Supplementary Note: Side-chain mutations in a nanobody facing a loop surface of a pentapeptide repeat-containing protein

The site examined here poses a mixed chemical problem. It is built from loops of a pentapeptide repeat-containing protein from Hyphomicrobiales, and charged, greasy and small polar residues lie close together along it. Target residues R10, R11 and R14 bring positive charge, E12, D16, D26 and D31 bring negative charge, and F13, I15, L17, I22 and L27 offer hydrophobic surface. Exposed backbone groups between them can also take part in hydrogen bonds. A binder has to match charge with charge, cover the greasy patches, and leave few polar groups without a partner.

Every structure and every binding effect described here is computed, and none has been measured.

The target sequence, which may be one domain of the protein, is: MTQAARGETRREFRIDLSGTFIRRTDLSNADLEGADLRGADCAFVNFRGANLRDAMLDGTNLKGADLTGVRNLTRAQIARAIIDDQTILPSALAE

The binder is a nanobody, a single antibody domain that reaches its target mainly through three variable loops (CDR1, CDR2 and CDR3) held on a framework. The starting sequence is: EVQLVESGGGVVQPGGSLRLSCVASRIDFSLRFFAWYRQTPGNQRDWLATILPDSSTKYADSVKGRFTVSRDNAKNTVYLQMNSLRPEDTALYYCRDITKSYWGQGTLVTVSS

Folding the sequences together gives this model.
Amino acid sequence: MTQAARGETRREFRIDLSGTFIRRTDLSNADLEGADLRGADCAFVNFRGANLRDAMLDGTNLKGADLTGVRNLTRAQIARAIIDDQTILPSALAE
Amino acid sequence: EVQLVESGGGVVQPGGSLRLSCVASRIDFSLRFFAWYRQTPGNQRDWLATILPDSSTKYADSVKGRFTVSRDNAKNTVYLQMNSLRPEDTALYYCRDITKSYWGQGTLVTVSS
Repeated sequence: MTQAARGETRREFRIDLSGTFIRRTDLSNADLEGADLRGADCAFVNFRGANLRDAMLDGTNLKGADLTGVRNLTRAQIARAIIDDQTILPSALAE
Repeated sequence: EVQLVESGGGVVQPGGSLRLSCVASRIDFSLRFFAWYRQTPGNQRDWLATILPDSSTKYADSVKGRFTVSRDNAKNTVYLQMNSLRPEDTALYYCRDITKSYWGQGTLVTVSS
């Protein structure tokens, strides 16, 4: 398989929010699929019901964030983020 | 109900400039995150630029240095200034309220030699 219009040339529609200061905002029900949130300050953000499929969370500050009902979030994604005892995880990940 | 209306598209020669506008209604505009996307036939929408409530910005590599996003909270308007336009910039341009994932109707930009 040679270099074709796969992986390396794929069009990206990934919104870049990396490194941004979005603390205490309301992102409830937002469609953030594929969003780049690496290093963003999302402390106390309302993510209730948002779609975080494939969102990049490396170093994302999620202290105190409300992730109740967030869809498509994996343990691997959350493991890369910064959380604390005030972070509310979706029930599928709270165990 | 949130409504977003793009305008300012048109036909321009390569190297030219256009300014697009996106007027938003029925929202608390100053608290919202907005983005510009574009779409060519047969393809998905490509992300171009984001502007946050504090007016900080992010750009896709393909437009960095040529496109500038800005906002005027008093007019509930987001702008996209497009300079040094190229034929590959020909597309339907969309405004998006990313905090609630609302889209505008789009405005057509054609760059032809």

Residues are numbered sequentially along each chain, not by an antibody scheme. In the starting model, CDR1 contributes F33, which lies against target I22 and T25. CDR2 contributes L52, against T20 and I22, and K58, which reaches D16, S18 and T20. CDR3 contributes R96, I98, T99, K100 and S101, spread over the stretch from I15 to D31. Framework residues N43, Q44, D46 and W47 cover the region from R11 to D16. Each mutant below is compared with the working design, meaning the best design so far.

1. The first mutant carries L52->T in CDR2. In our computational screen, this mutation is predicted to weaken binding, and the working design stays as it is. Binder L52 rests on target T20 and I22, and T52 still touches both. Elsewhere, the side-chain hydrogen bonds from binder R96 and S101 to the backbone of target D31 disappear, and Q44 loses F13 while Y37 gains it. A likely reason is that threonine, smaller and more polar than leucine, offers less greasy surface to I22.

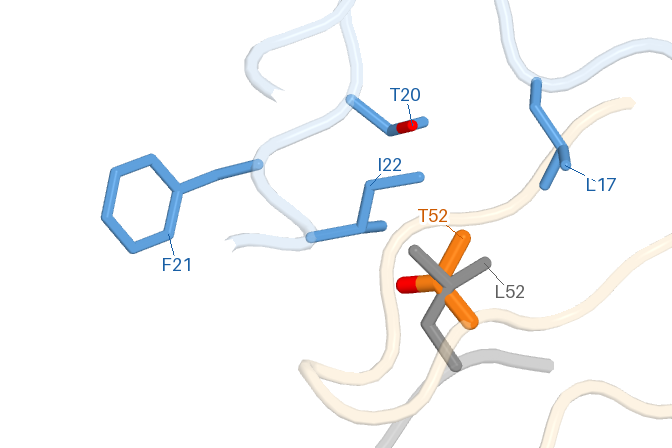
Close-up of L52->T, with the old side chain in gray, the new one in orange and target residues L17, T20, F21 and I22 in blue. The close-ups each come from a single predicted structure, whose polar contacts are dashed; only those that persist from model to model count as bonds in the text.

2. The next mutation is T99->N in CDR3. The T99->N mutant is a keeper: it is predicted to bind the target better, and it becomes the working design. Binder T99 lies against target L27. N99 keeps that contact and adds a side-chain hydrogen bond to the backbone of D26. The gain plausibly comes from this added polar contact, made without giving up the neighboring leucine.

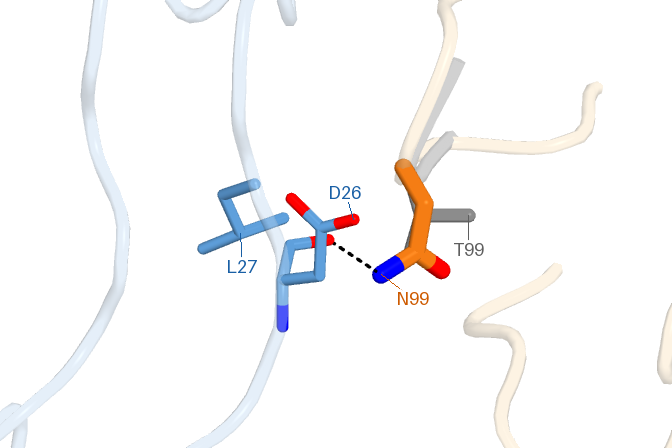
Close-up of T99->N beside target residues D26 and L27.

3. Two CDR2 mutations come together here, L52->I + K58->G. Relative to the working design, the computed binding call is much weaker, so neither is carried forward. Before the change, binder L52 covers target T20 and I22, while K58 forms a salt bridge with D16, hydrogen-bonds to S18 through both its backbone and its side chain, and lies against T20. The model of the mutant is too uncertain for its contacts to be read. Glycine has no side chain with which to replace the lysine's charge, which may account for much of the loss, but the pair does not separate the two effects.

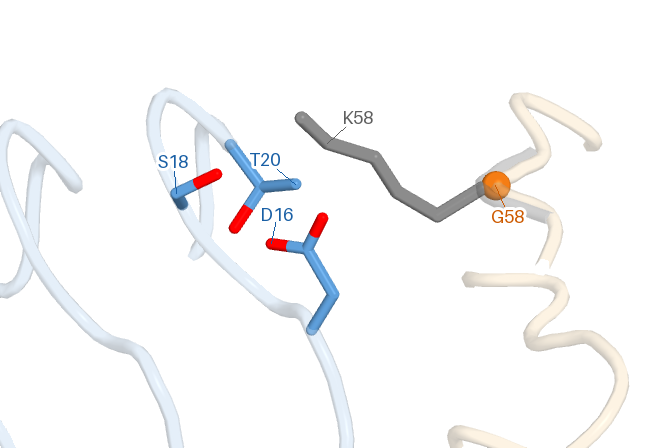
Close-up of K58->G, with the variant laid onto the earlier design's pose, near target residues D16, S18 and T20.

4. This mutant changes T50->L, also in CDR2. In our computational screen, it is predicted to strengthen binding, and L50 enters the working design. Binder T50 makes only glancing contact with target I15, D16 and L17, whereas L50 settles firmly against L17. The inference is simple: a larger, greasy side chain suits a greasy neighbor better than a short polar one does.

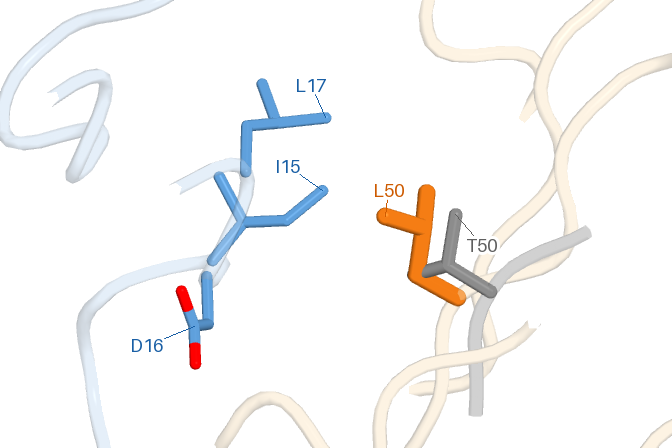
Close-up of T50->L beside target residues I15, D16 and L17.

5. Two lysines are replaced at once, K58->L in CDR2 and K100->H in CDR3. The K58->L + K100->H mutant is a drop: it is predicted to bind far worse, and the working design is kept. Binder K58 pairs with target D16, and K100 pairs with D26 while also hydrogen-bonding to S28. L58 lies against L17 and T20 but cannot form a salt bridge, and H100 finds no stable partner. Contacts from F33 to L17 and from L52 to T20 and I22 are lost too, although N99 gains a hydrogen bond to the backbone of S28. Losing both charge pairs is the likeliest reason, though the mutant cannot say which lysine matters more.

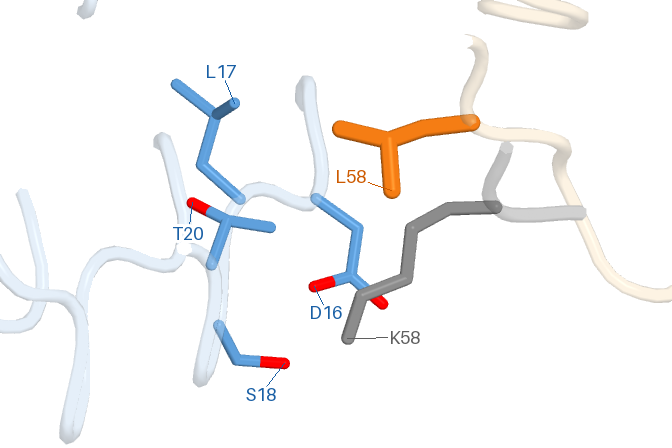
Close-up of K58->L near target residues D16, L17, S18 and T20.

6. Here I98->G removes a side chain in CDR3. For this mutation, the predicted binding call is far weaker than the working design, which remains in place. Binder I98 lies against target I15. The mutant's model is not reliable enough to show what takes its place. Glycine leaves no side chain to cover I15, so a lost hydrophobic contact is a reasonable inference.

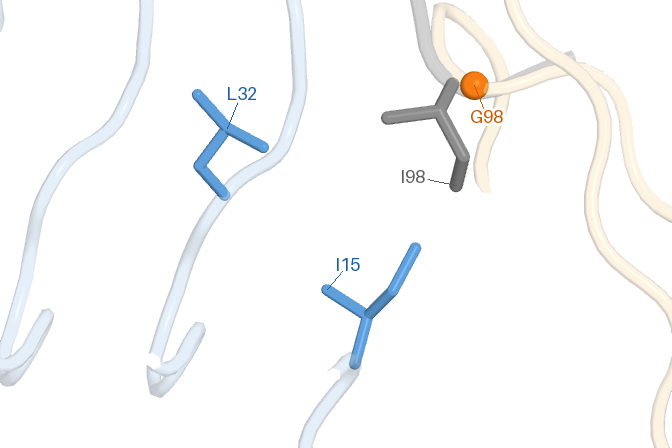
Close-up of I98->G near target residues I15 and L32.

7. This mutant changes N99->M in CDR3. In our computational screen, the mutation is predicted to weaken binding strongly, and N99 is retained. M99 still touches target L27 and also lies against D26, but the side-chain hydrogen bond from N99 to the backbone of D26 is gone. The salt bridge from binder K100 to D26 and the contact of S101 with D31 vanish as well, while D46 gains F13. Methionine is greasy and cannot replace asparagine's polar contact, which probably contributes to the loss.

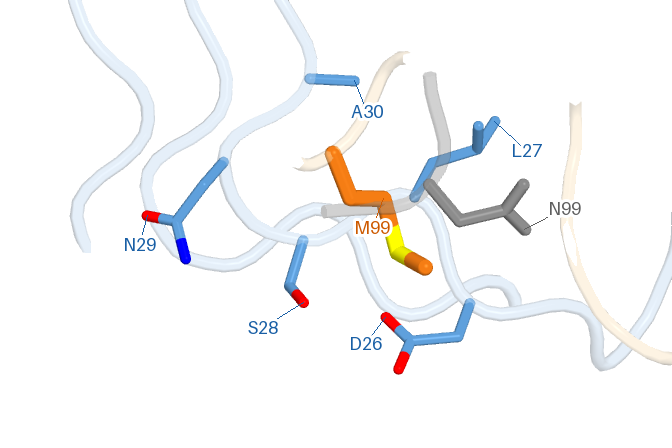
Close-up of N99->M near target residues D26, L27, S28, N29 and A30.

8. Two neighboring CDR3 residues change together, I98->Q + N99->T. The double mutant is not kept: its binding is predicted to be far worse than that of the working design. Before the change, binder I98 covers target I15, and N99 joins its hydrogen bond to the D26 backbone with a contact to L27. The contacts afterward cannot be read with confidence. Putting polar glutamine opposite a greasy isoleucine is a plausible part of the problem, but the share of each mutation is unresolved.

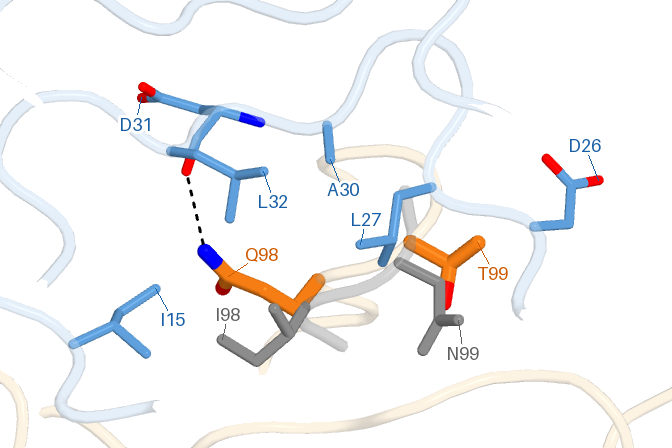
Close-up of I98->Q and N99->T near target residues I15, D26, L27, A30, D31 and L32.

9. This mutant joins F33->M in CDR1 with N99->T in CDR3. The computed binding call is much weaker relative to the working design, and both mutations are set aside. Binder F33 lies against target L17, I22, T25 and L27, but M33 holds only L27. T99 also keeps L27 while losing the hydrogen bond to the D26 backbone, and S101 no longer touches D31. Reduced contact at both mutated positions may explain the result, with neither mutation isolated.

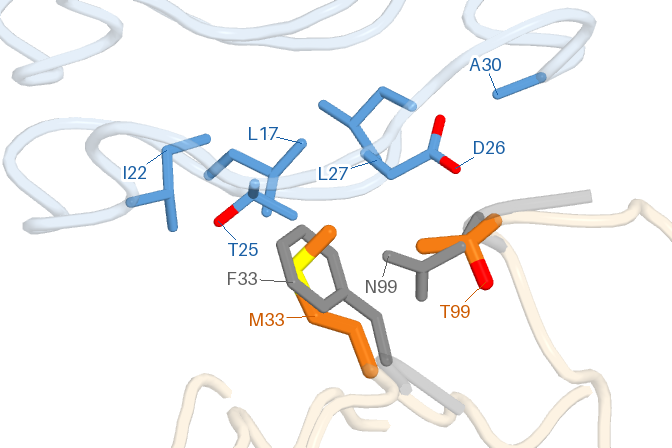
Close-up of F33->M and N99->T near target residues L17, I22, T25, D26, L27 and A30.

10. Two polar CDR3 residues become greasy, R96->I + N99->V. In our computational screen, the pair is predicted to weaken binding by a wide margin, so the working design is unchanged. Binder R96 hydrogen-bonds through its side chain to the backbone of target D31, and N99 does the same with D26. The mutant's own contacts are too uncertain to describe. Neither isoleucine nor valine has a side chain that can form such hydrogen bonds, which is a likely cause, shared in unknown proportion.

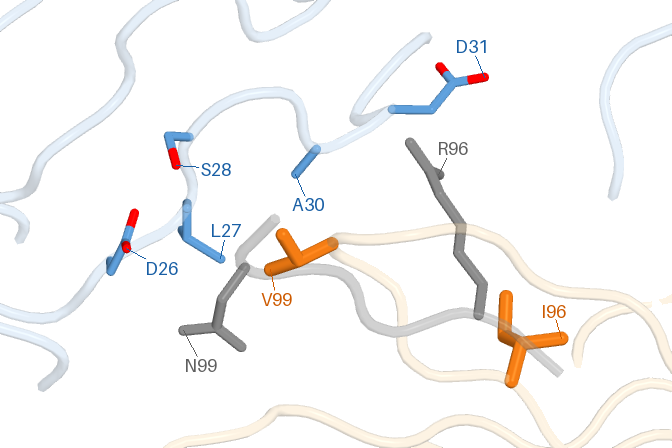
Close-up of R96->I and N99->V near target residues D26, L27, S28, A30 and D31.

11. CDR2 changes at two places, L52->F + K58->V. The double mutant is dropped, since it is predicted to bind the target far worse. Binder L52 sits on target T20 and I22, and K58 holds D16 by a salt bridge along with its contacts to S18 and T20. No trustworthy set of new contacts is available. Valine is uncharged and cannot pair with D16, a sensible partial explanation; whether the larger phenylalanine also does harm stays open.

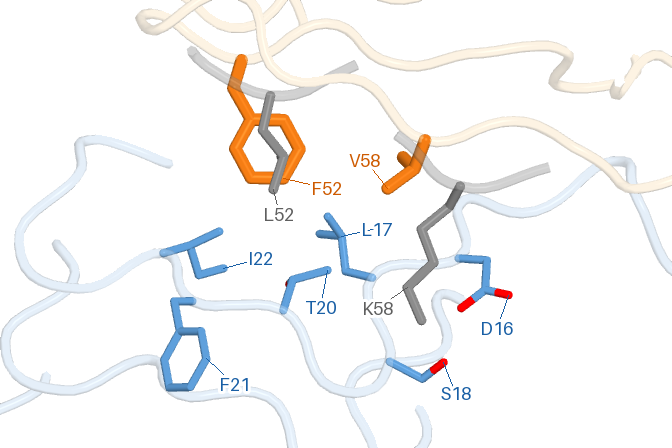
Close-up of L52->F and K58->V near target residues D16, L17, S18, T20, F21 and I22.

12. This mutant changes only F33->V in CDR1. The predicted binding call is far weaker relative to the working design, and F33 stays. V33 keeps contact with target L27 but loses L17, I22 and T25. Further away, binder K100 gives up its salt bridge with D26 and its side-chain contact with S28, and S101 loses its hydrogen bond to the D31 backbone. Several small gains appear, including L50 against I15 and I98 against L27. The lost charge pair at D26 is one plausible reason for the large penalty.

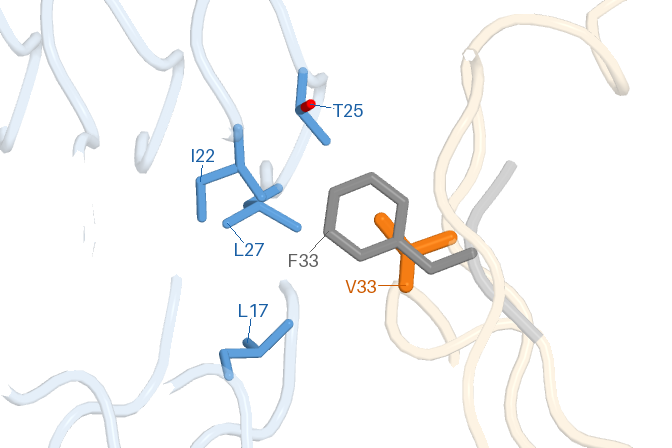
Close-up of F33->V near target residues L17, I22, T25 and L27.

13. Two adjacent CDR1 residues change, R32->Y + F33->L. In our computational screen, the pair is predicted to strengthen binding, and both mutations join the working design. Binder R32 has no stable contact with the target, and neither does Y32. L33 only grazes target L17, I22 and T25, where F33 lies firmly against them and L27. The one clear addition is S101 resting on A30. These contacts do not explain the improvement, and the two mutations cannot be credited separately.

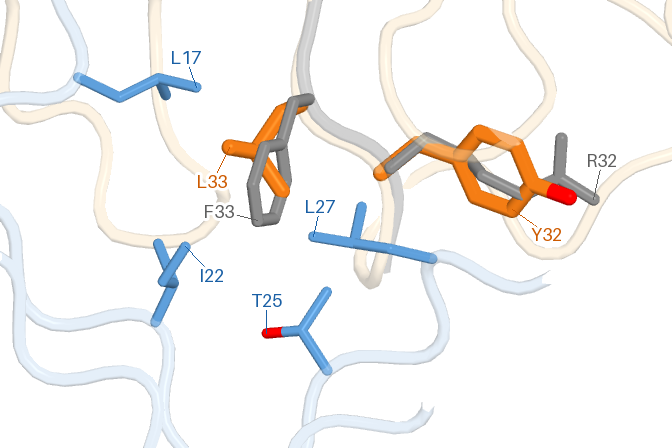
Close-up of R32->Y and F33->L near target residues L17, I22, T25 and L27.

14. The next mutant combines A35->L in CDR1 with S101->L in CDR3. It is not a keeper: predicted binding is far worse, and the working design stands. The whole binder shifts on the target. L35 now reaches target F13, where A35 only brushed I15, but L101 loses the contacts of S101 with A30 and D31, including the side-chain hydrogen bond to the D31 backbone. Framework contacts from Q44 and D46 to R11 also go. Two bulkier side chains may not fit the original arrangement, though which one drives the shift is unknown.

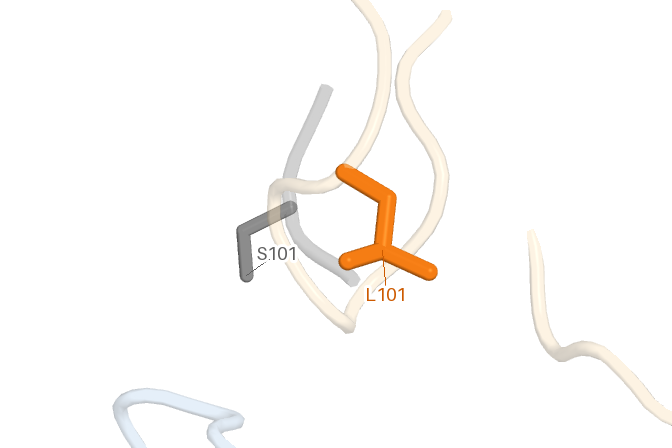
Close-up of S101->L, with the old binder laid onto the new pose and no target residue close enough to be drawn.

15. Here L50->F in CDR2 accompanies S101->G in CDR3. Relative to the working design, the computed binding call is much weaker, and neither mutation is adopted. Binder L50 covers target L17, while S101 touches A30 and D31 and hydrogen-bonds to the backbone of D31. The new contacts cannot be read reliably. Glycine has no hydroxyl group to make that hydrogen bond, a possible contributor, but the effect of phenylalanine at position 50 is not isolated.

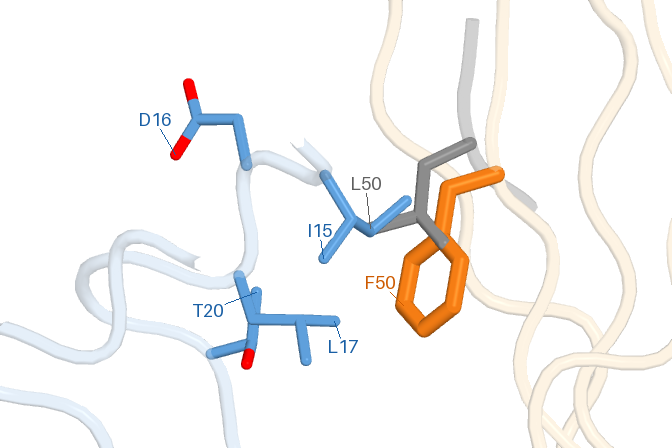
Close-up of L50->F near target residues I15, D16, L17 and T20.

16. This mutant pairs K58->L in CDR2 with N99->S in CDR3. In our computational screen, the combination is predicted to weaken binding severely, and the working design is retained. Binder K58 holds target D16 by a salt bridge and hydrogen-bonds to S18, while N99 bonds to the D26 backbone and covers L27. The model of the mutant is too unsure to show what remains. Losing the lysine's charge opposite D16 is a likely factor, with the serine's share undetermined.

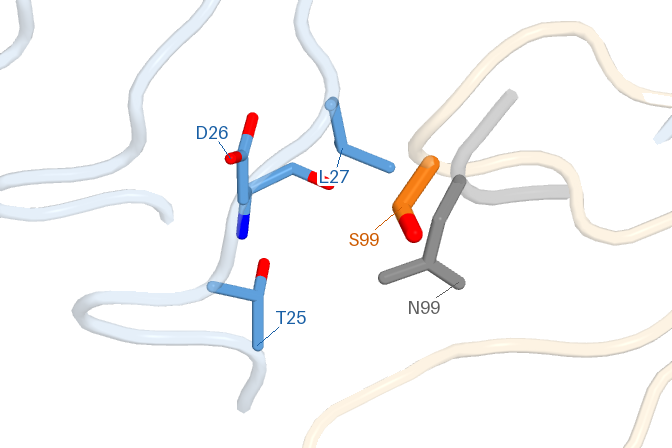
Close-up of N99->S near target residues T25, D26 and L27.

17. N99->T now stands alone, restoring the residue found in the starting sequence. The mutant is a drop, predicted to bind the target far worse than the working design. T99 still lies against target L27, but the side-chain hydrogen bond to the D26 backbone is missing. Contacts from binder N43, Q44 and D46 to R11 are lost as well. The missing polar contact at D26 fits the result, and this time no second mutation clouds the comparison.

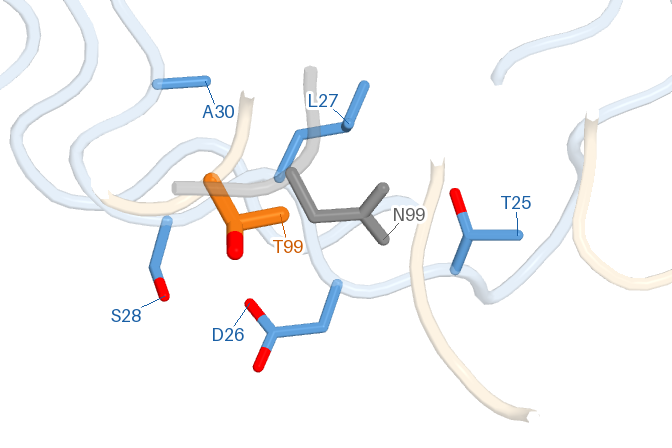
Close-up of N99->T near target residues T25, D26, L27, S28 and A30.

18. The mutation S101->M changes one CDR3 residue. Its predicted binding call is far weaker relative to the working design, so S101 remains. M101 keeps contact with target D31 but loses A30 and the hydrogen bond to the D31 backbone. Nearby, binder R96 loses its own bond to that backbone, N99 leaves L27, and K100 loses its salt bridge with D26. Methionine is larger and cannot replace serine's hydrogen bond, which may disturb the whole loop.

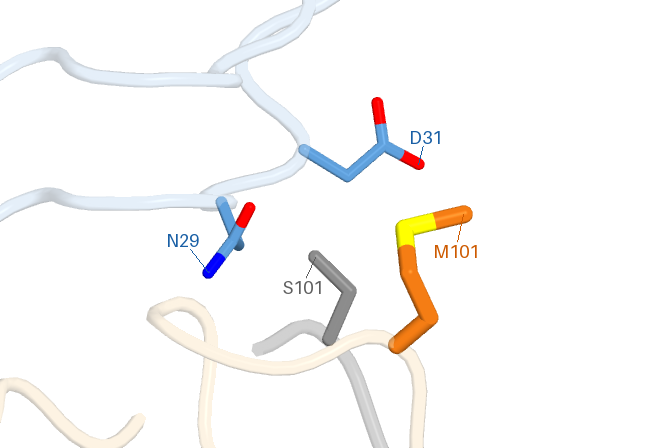
Close-up of S101->M, with the old binder laid onto the new pose, near target residues N29 and D31.

19. The last mutant places a charge at the same position, S101->K. In our computational screen, it is predicted to weaken binding strongly, and it is not carried forward. K101 finds no stable partner on the target, despite the negative charge of nearby D31. Binder Y32 gains contact with D26, and L31 gains a backbone hydrogen bond there, but Q44 loses R11, and A60 and D61 lose E12. The long lysine may simply not fit where the small serine does.

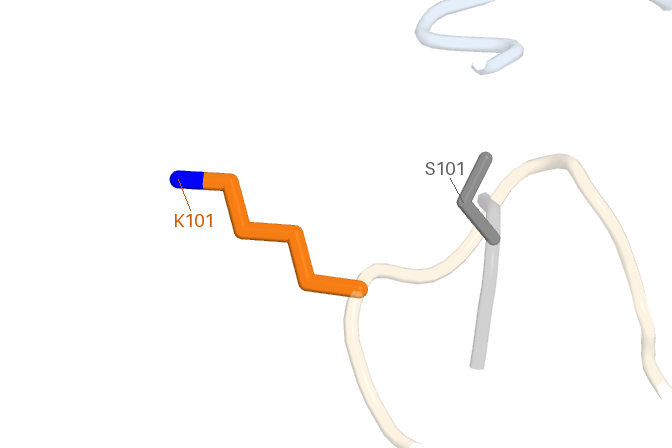
Close-up of S101->K, with the old binder laid onto the new pose and no target residue close enough to be drawn.

The best design overall is therefore the one that emerges from R32->Y + F33->L, which also carries T99->N and T50->L. It is predicted to bind far better than the starting design, and its modelled interface is confident. The final sequence is: EVQLVESGGGVVQPGGSLRLSCVASRIDFSLYLFAWYRQTPGNQRDWLALILPDSSTKYADSVKGRFTVSRDNAKNTVYLQMNSLRPEDTALYYCRDINKSYWGQGTLVTVSS

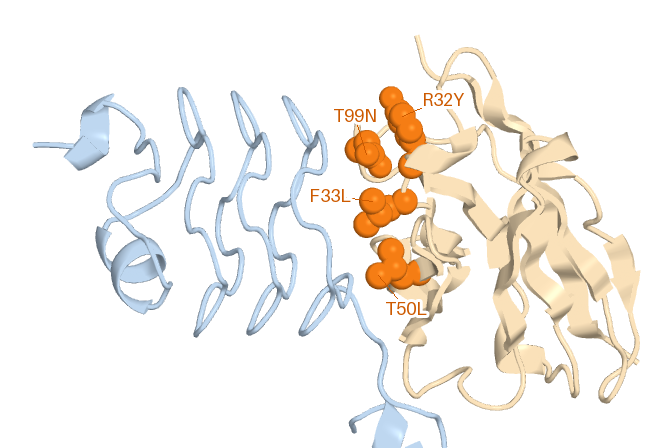
The whole final complex, with the target in pale blue, the binder in pale orange and the side chains that differ from the start as orange spheres.

What this target wants, as far as the predictions go, is a polar and charged frame around a few well-placed greasy contacts. Position 99 gives the clearest lesson. Asparagine is favored, since it bonds to the D26 backbone while covering L27; threonine and methionine each do worse on their own, and serine and valine fail only in company. Position 101 favors a small serine beside A30 and D31. Methionine and lysine fail there alone, and leucine and glycine fail in pairs.

The greasy positions each need a fitting side chain. The predictions favor isoleucine over glycine at 98, opposite I15, and leucine over threonine at both 50, near L17, and 52, near T20 and I22. Phenylalanine at 50 or 52 looks unpromising but is never tested alone. At 33, valine is poor by itself, while leucine succeeds only alongside Y32, so the pair is best kept together.

Lysine at 58 suits D16, and lysine at 100 suits D26. Every mutant lacking K58 is predicted to be far worse, but each carries a second mutation, as does the only mutant lacking K100. R96 is likewise changed only in company; in the final model it pairs with D31. Framework residues N43, Q44, D46 and W47 cover R11 to D16 and are never mutated, so their value is read from contacts alone. D61 brings its negative charge close to E12, a possible weak point that remains untested.

The predictions therefore favor keeping the positive charges opposite the aspartates, preserving the small polar side chains that bond to the target's backbone, and avoiding bulk at position 101.